Interviewer: What is the target, and where does the binder sit?

Designer: It is a DUF6624 domain-containing protein from Brevundimonas, possibly one domain of it. The binder, a nanobody, covers a mostly helical site with adjoining loops. All structures here are computed models, and the outcomes are predictions drawn from them, not measurements.

Interviewer: The target sequence is: MYRLDQMGRQAMQKVDLSILPPDQEQAANKAMWQAQEDVDEANLNALLAMLPPEGWFLKSRYGEGPSQTAFLIIQHSNLEQWRRFVPVLEPLVATGEVDGAQFGLMYDRLAVNEGRPQRYGTQVTCKKGRWVIDYDNLEDPANADHRRAEAGFPHTLAQYEARFASWPTCREN

The starting nanobody, numbered sequentially along its chain, is: QVQLQESGGGLVQAGGSLRLSCAASGSFYFIDEMTWYRQAPGKQREWVATMLDIGGAIYASSVEGRFTLSRDNAKNTVYLQMNSLKPEDTAVYYCNLFTPKGEYWGQGTQVTVSS

The first step changes the binder's F to Q at position 28 and F to D at 98. Is the effect on affinity positive, negative, or null?

Designer: F28 starts against target Q68, and F98, in CDR3, against target H155, Y160 and R163. The predicted effect is strongly negative, with no reliable pose. Losing aromatic packing may be responsible, at either position.

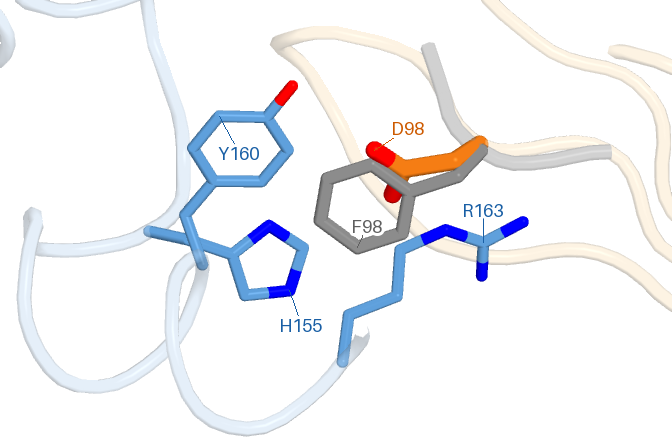
F to D at 98, old side chain gray and new orange, with target H155, Y160 and R163 in blue. Here and below, any dashes link polar atoms that lie close in one sampled model; a bond that most other predictions lack is treated as absent in the text.

Interviewer: Does F to I at both 28 and 98 damage those same contacts?

Designer: Yes, predicted binding suffers greatly, and the binder's placement is uncertain. Hydrophobicity alone seems unable to replace at least one of those flat rings.

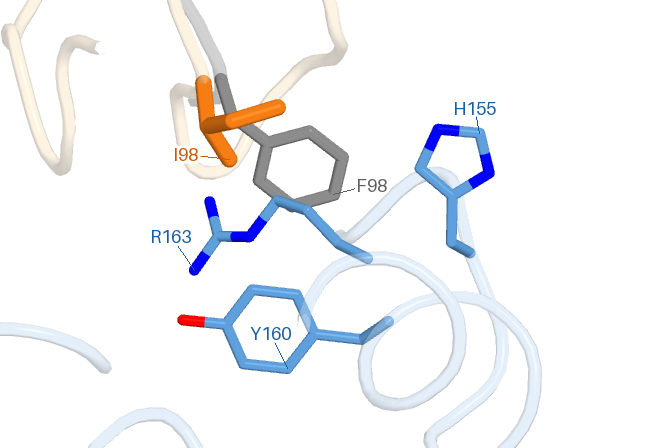
F to I at 98, with target H155, Y160 and R163.

Interviewer: Good or bad for binding: F to N at 30 and T to R at 50?

Designer: F30 rests on target Q68, F71 and L72, and T50 on target W167. Bad, the prediction says. No dependable pose emerges, though a long, charged arginine may fit poorly beside that tryptophan.

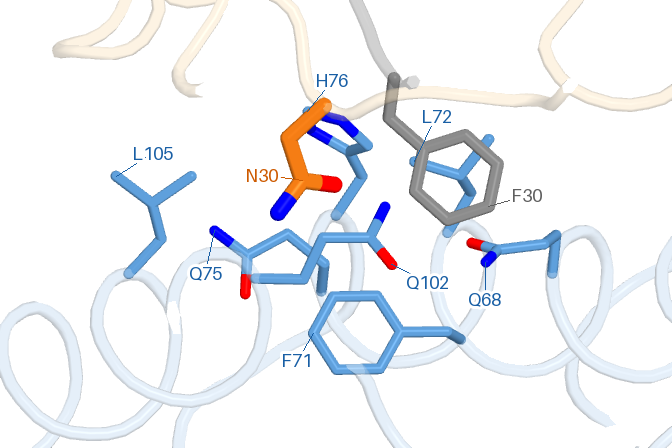
F to N at 30, with target Q68, F71 and L72.

Interviewer: Which way does affinity move with F to S at 98 and P to L at 100?

Designer: F98 meets target H155, Y160 and R163, while P100 meets target A101 and F153. Predicted affinity falls sharply, without a clear pose. Removing the ring at 98 is again a suspect, though it never changes alone.

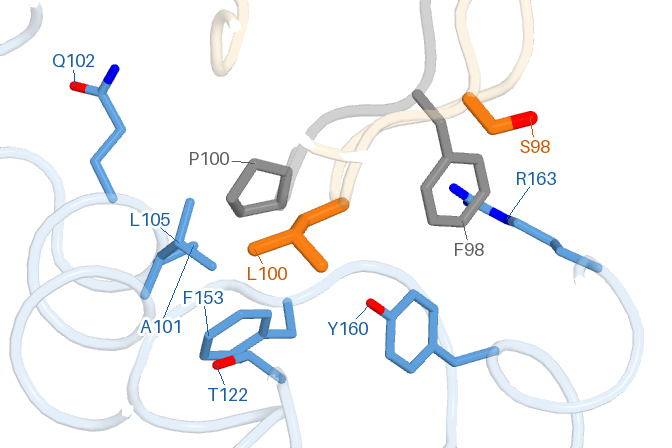
F to S at 98 and P to L at 100, with target A101, F153, Y160 and R163.

Interviewer: Do F to S at 30, D to E at 32 and G to L at 56 harm the interface?

Designer: F30 touches target Q68, F71 and L72, D32 touches target L105, and G56 has no stable partner. No, predicted binding benefits greatly, and this becomes the baseline. S30 makes a backbone hydrogen bond with target Q102, E32 keeps the leucine contact, and L56 reaches target W131. Binder D53 also bonds to target Q75. Covering tryptophan with leucine and placing serine near glutamine could both help, but the credit is shared.

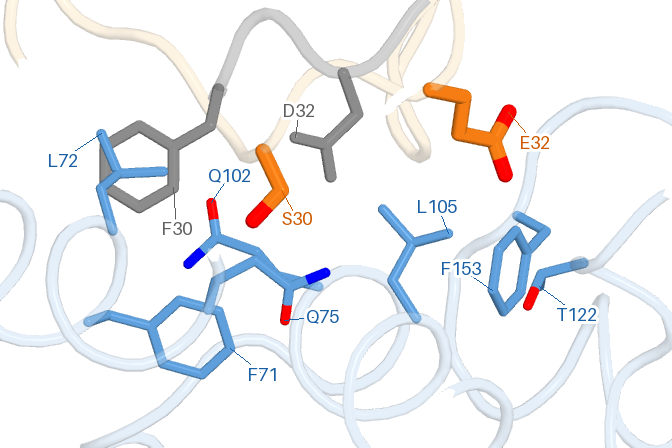
F to S at 30 and D to E at 32, with target F71, L72, Q102 and L105.

Interviewer: Good or bad: S to R at 30, L to N at 52 and F to Y at 98?

Designer: S30 bonds to target Q102, L52 leans on target W167, and F98 on target H155, Y160 and R163. Very bad, as modelled. R30 touches target L72 and Q102 without the backbone bond, and N52 leaves the tryptophan. Those losses may outweigh Y98's new hydrogen bond to target H155.

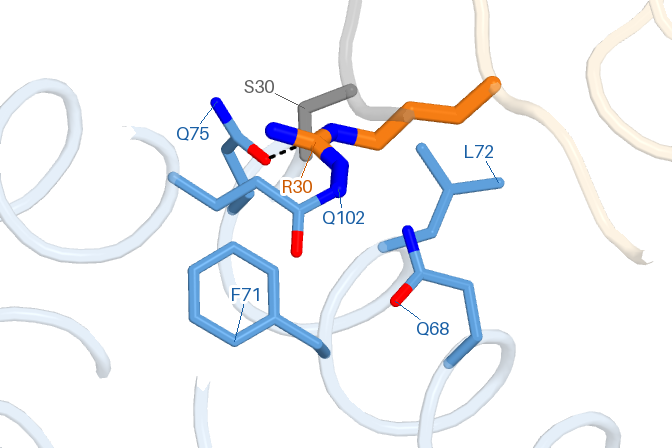
S to R at 30, with target L72, Q75 and Q102.

Interviewer: What is the effect of P to I at 100 and G to M at 102?

Designer: P100 lies against target A101, Q102, L105 and F153, while binder G102 grazes target P154. The predicted effect is negative. I100 loses the phenylalanine, M102 finds no lasting contact, and binder K101 stops packing against target D99. The added bulk seems to buy nothing.

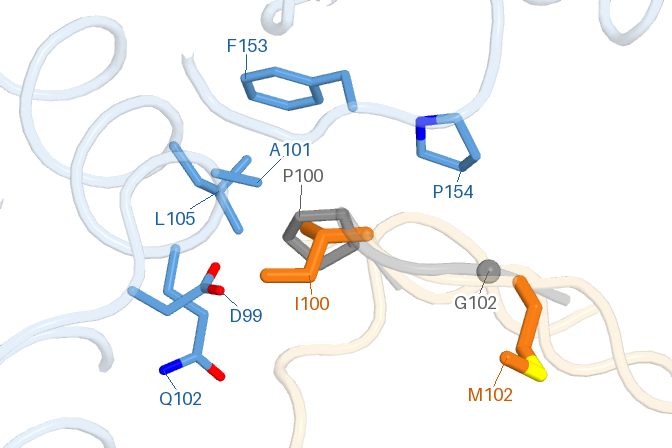
P to I at 100 and G to M at 102, with target A101, F153 and P154.

Interviewer: Is the interface damaged by S to P at 30, I to T at 58 and E to H at 103?

Designer: S30 bonds to target Q102, I58 contacts target W131, W167 and P168, and E103 forms a salt bridge with target R163. Yes, binding is expected to suffer badly, with no trustworthy pose. Proline lacks a backbone hydrogen donor, threonine is more polar, and histidine removes the negative charge; any could matter.

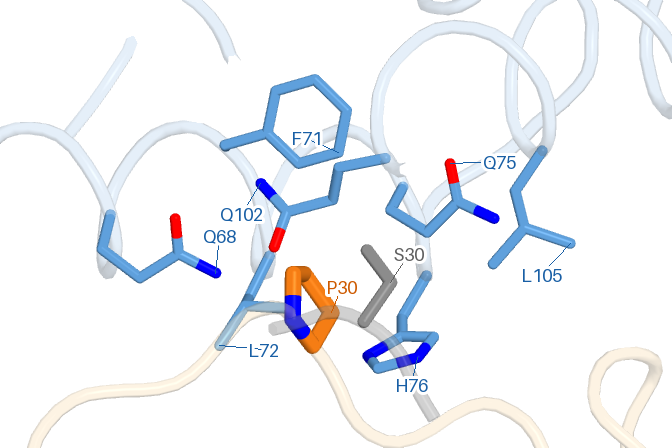
S to P at 30, with target L72, Q75 and Q102.

Interviewer: Good or bad: T to I at 50, which touches target W167, and L to M at 56, which touches target W131?

Designer: Very bad for predicted binding. Both keep their partners, although binder W47 loses target W167. The contacts don't explain so large a drop.

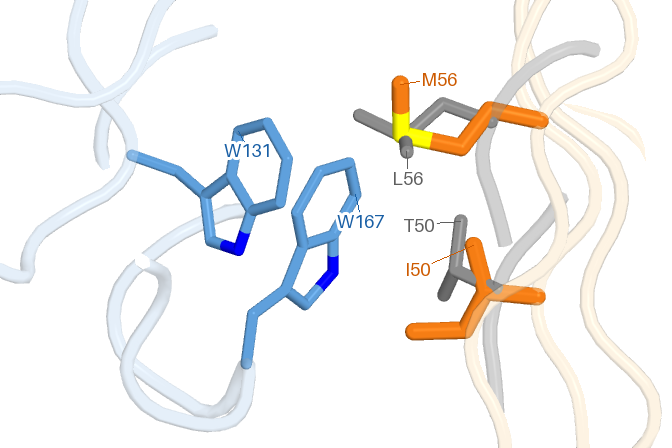
T to I at 50 and L to M at 56, with target W131 and W167.

Interviewer: Are Y to G at 29 and E to L at 33 positive, negative, or null?

Designer: Y29 contacts target D99 and Q102. E33 touches target W167, hydrogen-bonds to Y160 and pairs with R163's charge. The prediction is positive, giving a new baseline. G29 only skims the surface, L33 nestles against all three of glutamate's partners, and binder L52 gains target V124. This aromatic patch may prefer a nonpolar neighbour to a salt bridge, though neither substitution is isolated.

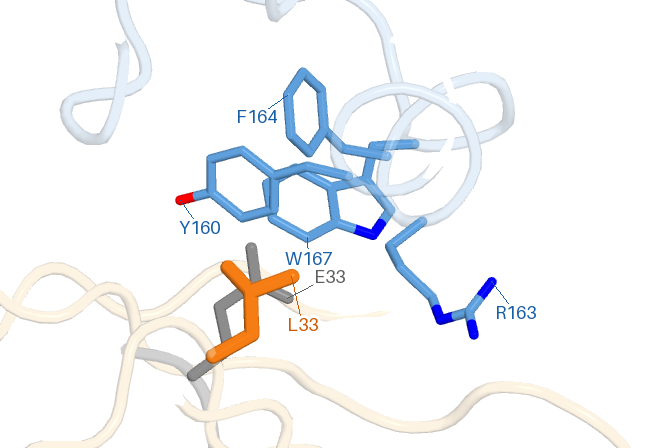
E to L at 33, with target Y160, R163, F164 and W167.

Interviewer: Do S to N at 30, E to V at 32 and D to G at 53 hurt?

Designer: S30 bonds to target Q75 and Q102, and E32 touches target L105 and Y160. D53 holds target R109 by a salt bridge and backbone bond, and also bonds to target Q123. Yes, predicted binding suffers severely, with no settled pose. Dismantling that polar network is a plausible cause.

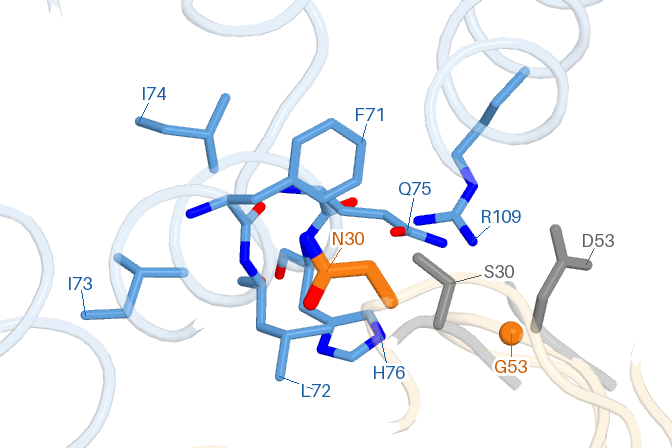
S to N at 30 and D to G at 53, with target Q75, H76 and R109.

Interviewer: Good or bad: I to V at 58 and P to R at 100?

Designer: I58 spans target W131, W167 and P168, and P100 meets target A101, Q102 and F153. Very bad, by prediction. V58 no longer reaches the proline, R100 touches only target P154, and binder S30 loses both hydrogen bonds. Arginine may be too large here, disturbing CDR1 too.

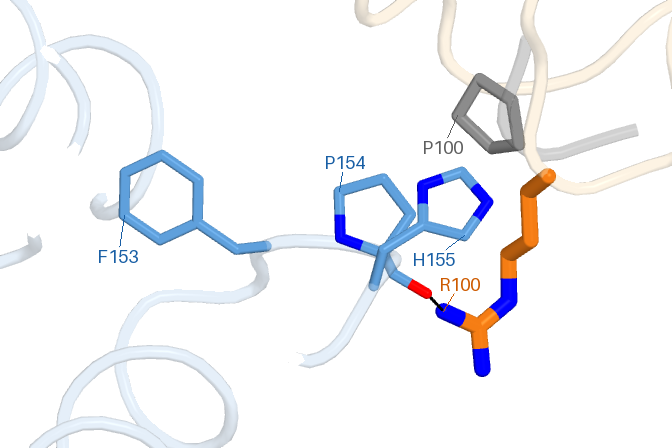
P to R at 100, with target F153, P154 and H155.

Interviewer: How does affinity respond to S to V at 30, E to Y at 32 and I to L at 58?

Designer: S30 bonds to target Q75 and Q102, E32 meets target L105 and Y160, and I58 has those same three partners. The computed effect is negative. V30 and Y32 pack more widely, but V30 lacks the bond to target Q75 and L58 misses target P168. Extra packing apparently fails to compensate.

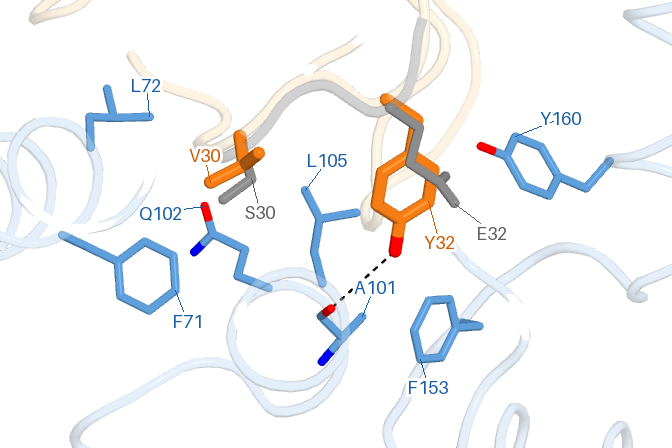
S to V at 30 and E to Y at 32, with target F71, Q102, L105 and F153.

Interviewer: Is there harm in G to E at 29 with E to Y at 32?

Designer: G29 brushes target Q68, L72 and Q102, and E32 lies on target L105 and Y160. Yes, predicted binding suffers. E29 still makes little contact, while Y32 adds target T122 and F153. Binder L52 loses target V124, so the bulkier residues may unsettle the fit elsewhere.

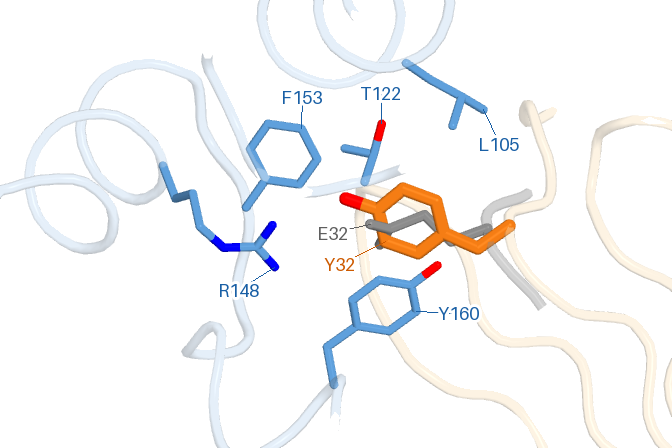
E to Y at 32, with target L105, T122, F153 and Y160.

Interviewer: Good or bad: T to E at 50, against target W167, and I to M at 58, against target W131, W167 and P168?

Designer: Very bad in the prediction, even though E50 gains a salt bridge to target R163 and a hydrogen bond to W167. M58 retains only target W131. Lost packing, or the cost of burying a charge, may outweigh the new bonds.

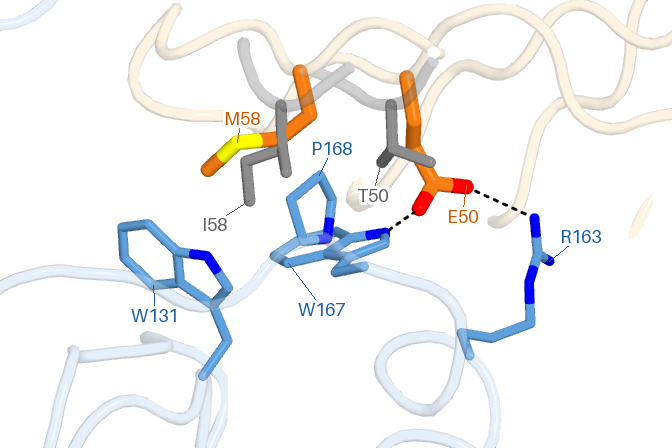
T to E at 50 and I to M at 58, with target W131, R163, W167 and P168.

Interviewer: Positive, negative, or null: I to L at 58 and T to I at 99?

Designer: I58 covers that tryptophan and proline patch, while T99 just reaches target P154 and H155. Strongly negative, as computed. Without a credible pose, contacts cannot explain it, though isoleucine's branching at 58 may matter.

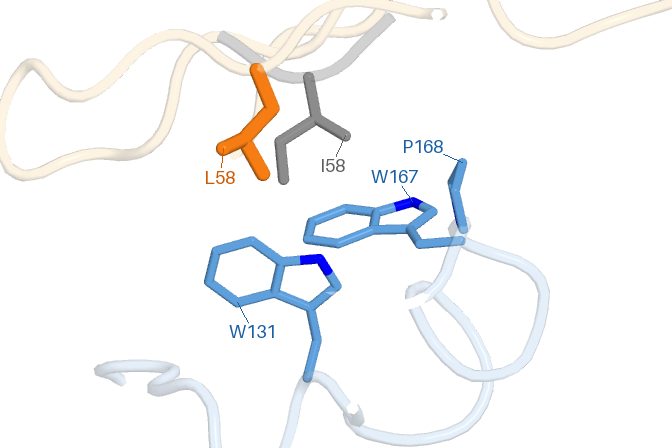
I to L at 58, with target W131, W167 and P168.

Interviewer: Do M to L at 34 and P to S at 100 damage the interface?

Designer: M34 has no consistent target contact, and P100 touches target A101, Q102 and F153. No, predicted binding benefits, and both join the baseline. The pose shifts: S100 keeps only the alanine, L34 still has no partner, and binder S30 trades its backbone bond to target Q102 for a side-chain one. A small residue may let CDR3 settle, or L34 may act from within the binder.

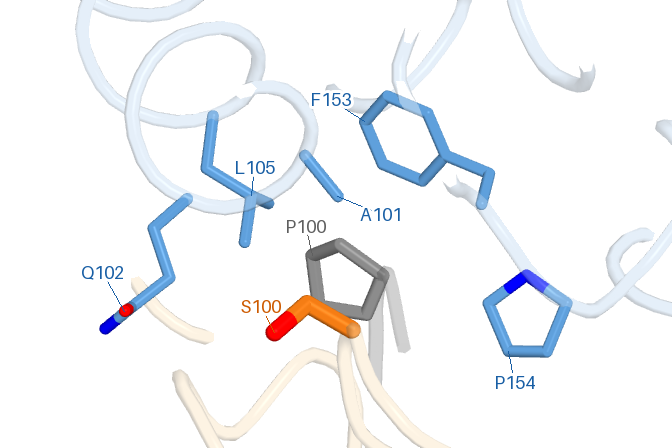
P to S at 100, with target A101, Q102 and F153.

Interviewer: Good or bad: D to S at 53, I to Y at 58 and F to Y at 98?

Designer: D53 bonds to target R109 and Q123, I58 covers the tryptophan patch, and F98 meets target H155, Y160 and R163. Very bad for modelled binding. The binder moves, and although Y58 bonds to target V124's backbone, S53 loses aspartate's bonds and Y98 loses target Y160. Those lost anchors probably outweigh the gain.

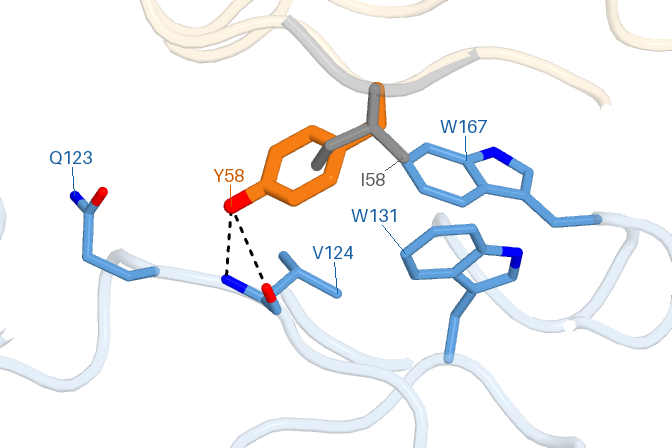
I to Y at 58, with target Q123, V124, W131 and W167.

Interviewer: Which design is best overall?

Designer: The baseline carrying G29, S30, E32, L33, L34, L56 and S100, predicted to bind far better than the start: QVQLQESGGGLVQAGGSLRLSCAASGSFGSIELLTWYRQAPGKQREWVATMLDIGLAIYASSVEGRFTLSRDNAKNTVYLQMNSLKPEDTAVYYCNLFTSKGEYWGQGTQVTVSS

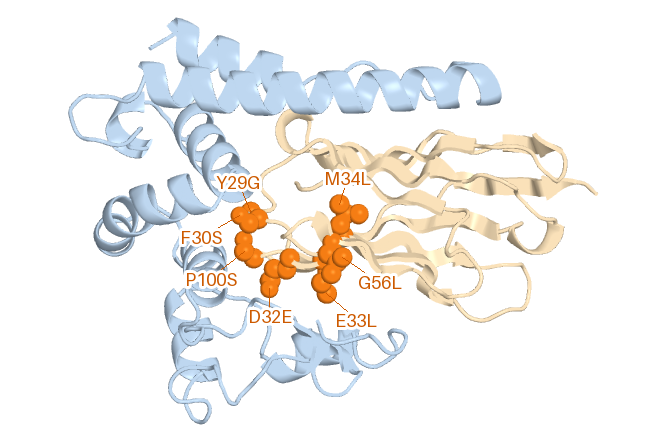
The final complex, with the target pale blue, the binder pale orange and substituted side chains as orange spheres.

Interviewer: What does this target want from a binder?

Designer: The predictions favor nonpolar cover for target W131 and W167, supplied by binder L33, W47, L52, L56 and I58, with compact T50 alongside. They favor phenylalanine at 98 against target H155, Y160 and R163, and acidic residues at 53 and 103 facing target R109 and R163. Serine suits 30, bonding to target Q75 and Q102, glutamate suits 32 beside target L105, and a small residue suits 100.

Because substitutions come in groups, each preference is an inference. Still, the predictions argue against bulk at 100, tyrosine at 32, charge at 50, and replacing D53, I58 or F98, even with a close relative in the latter two cases.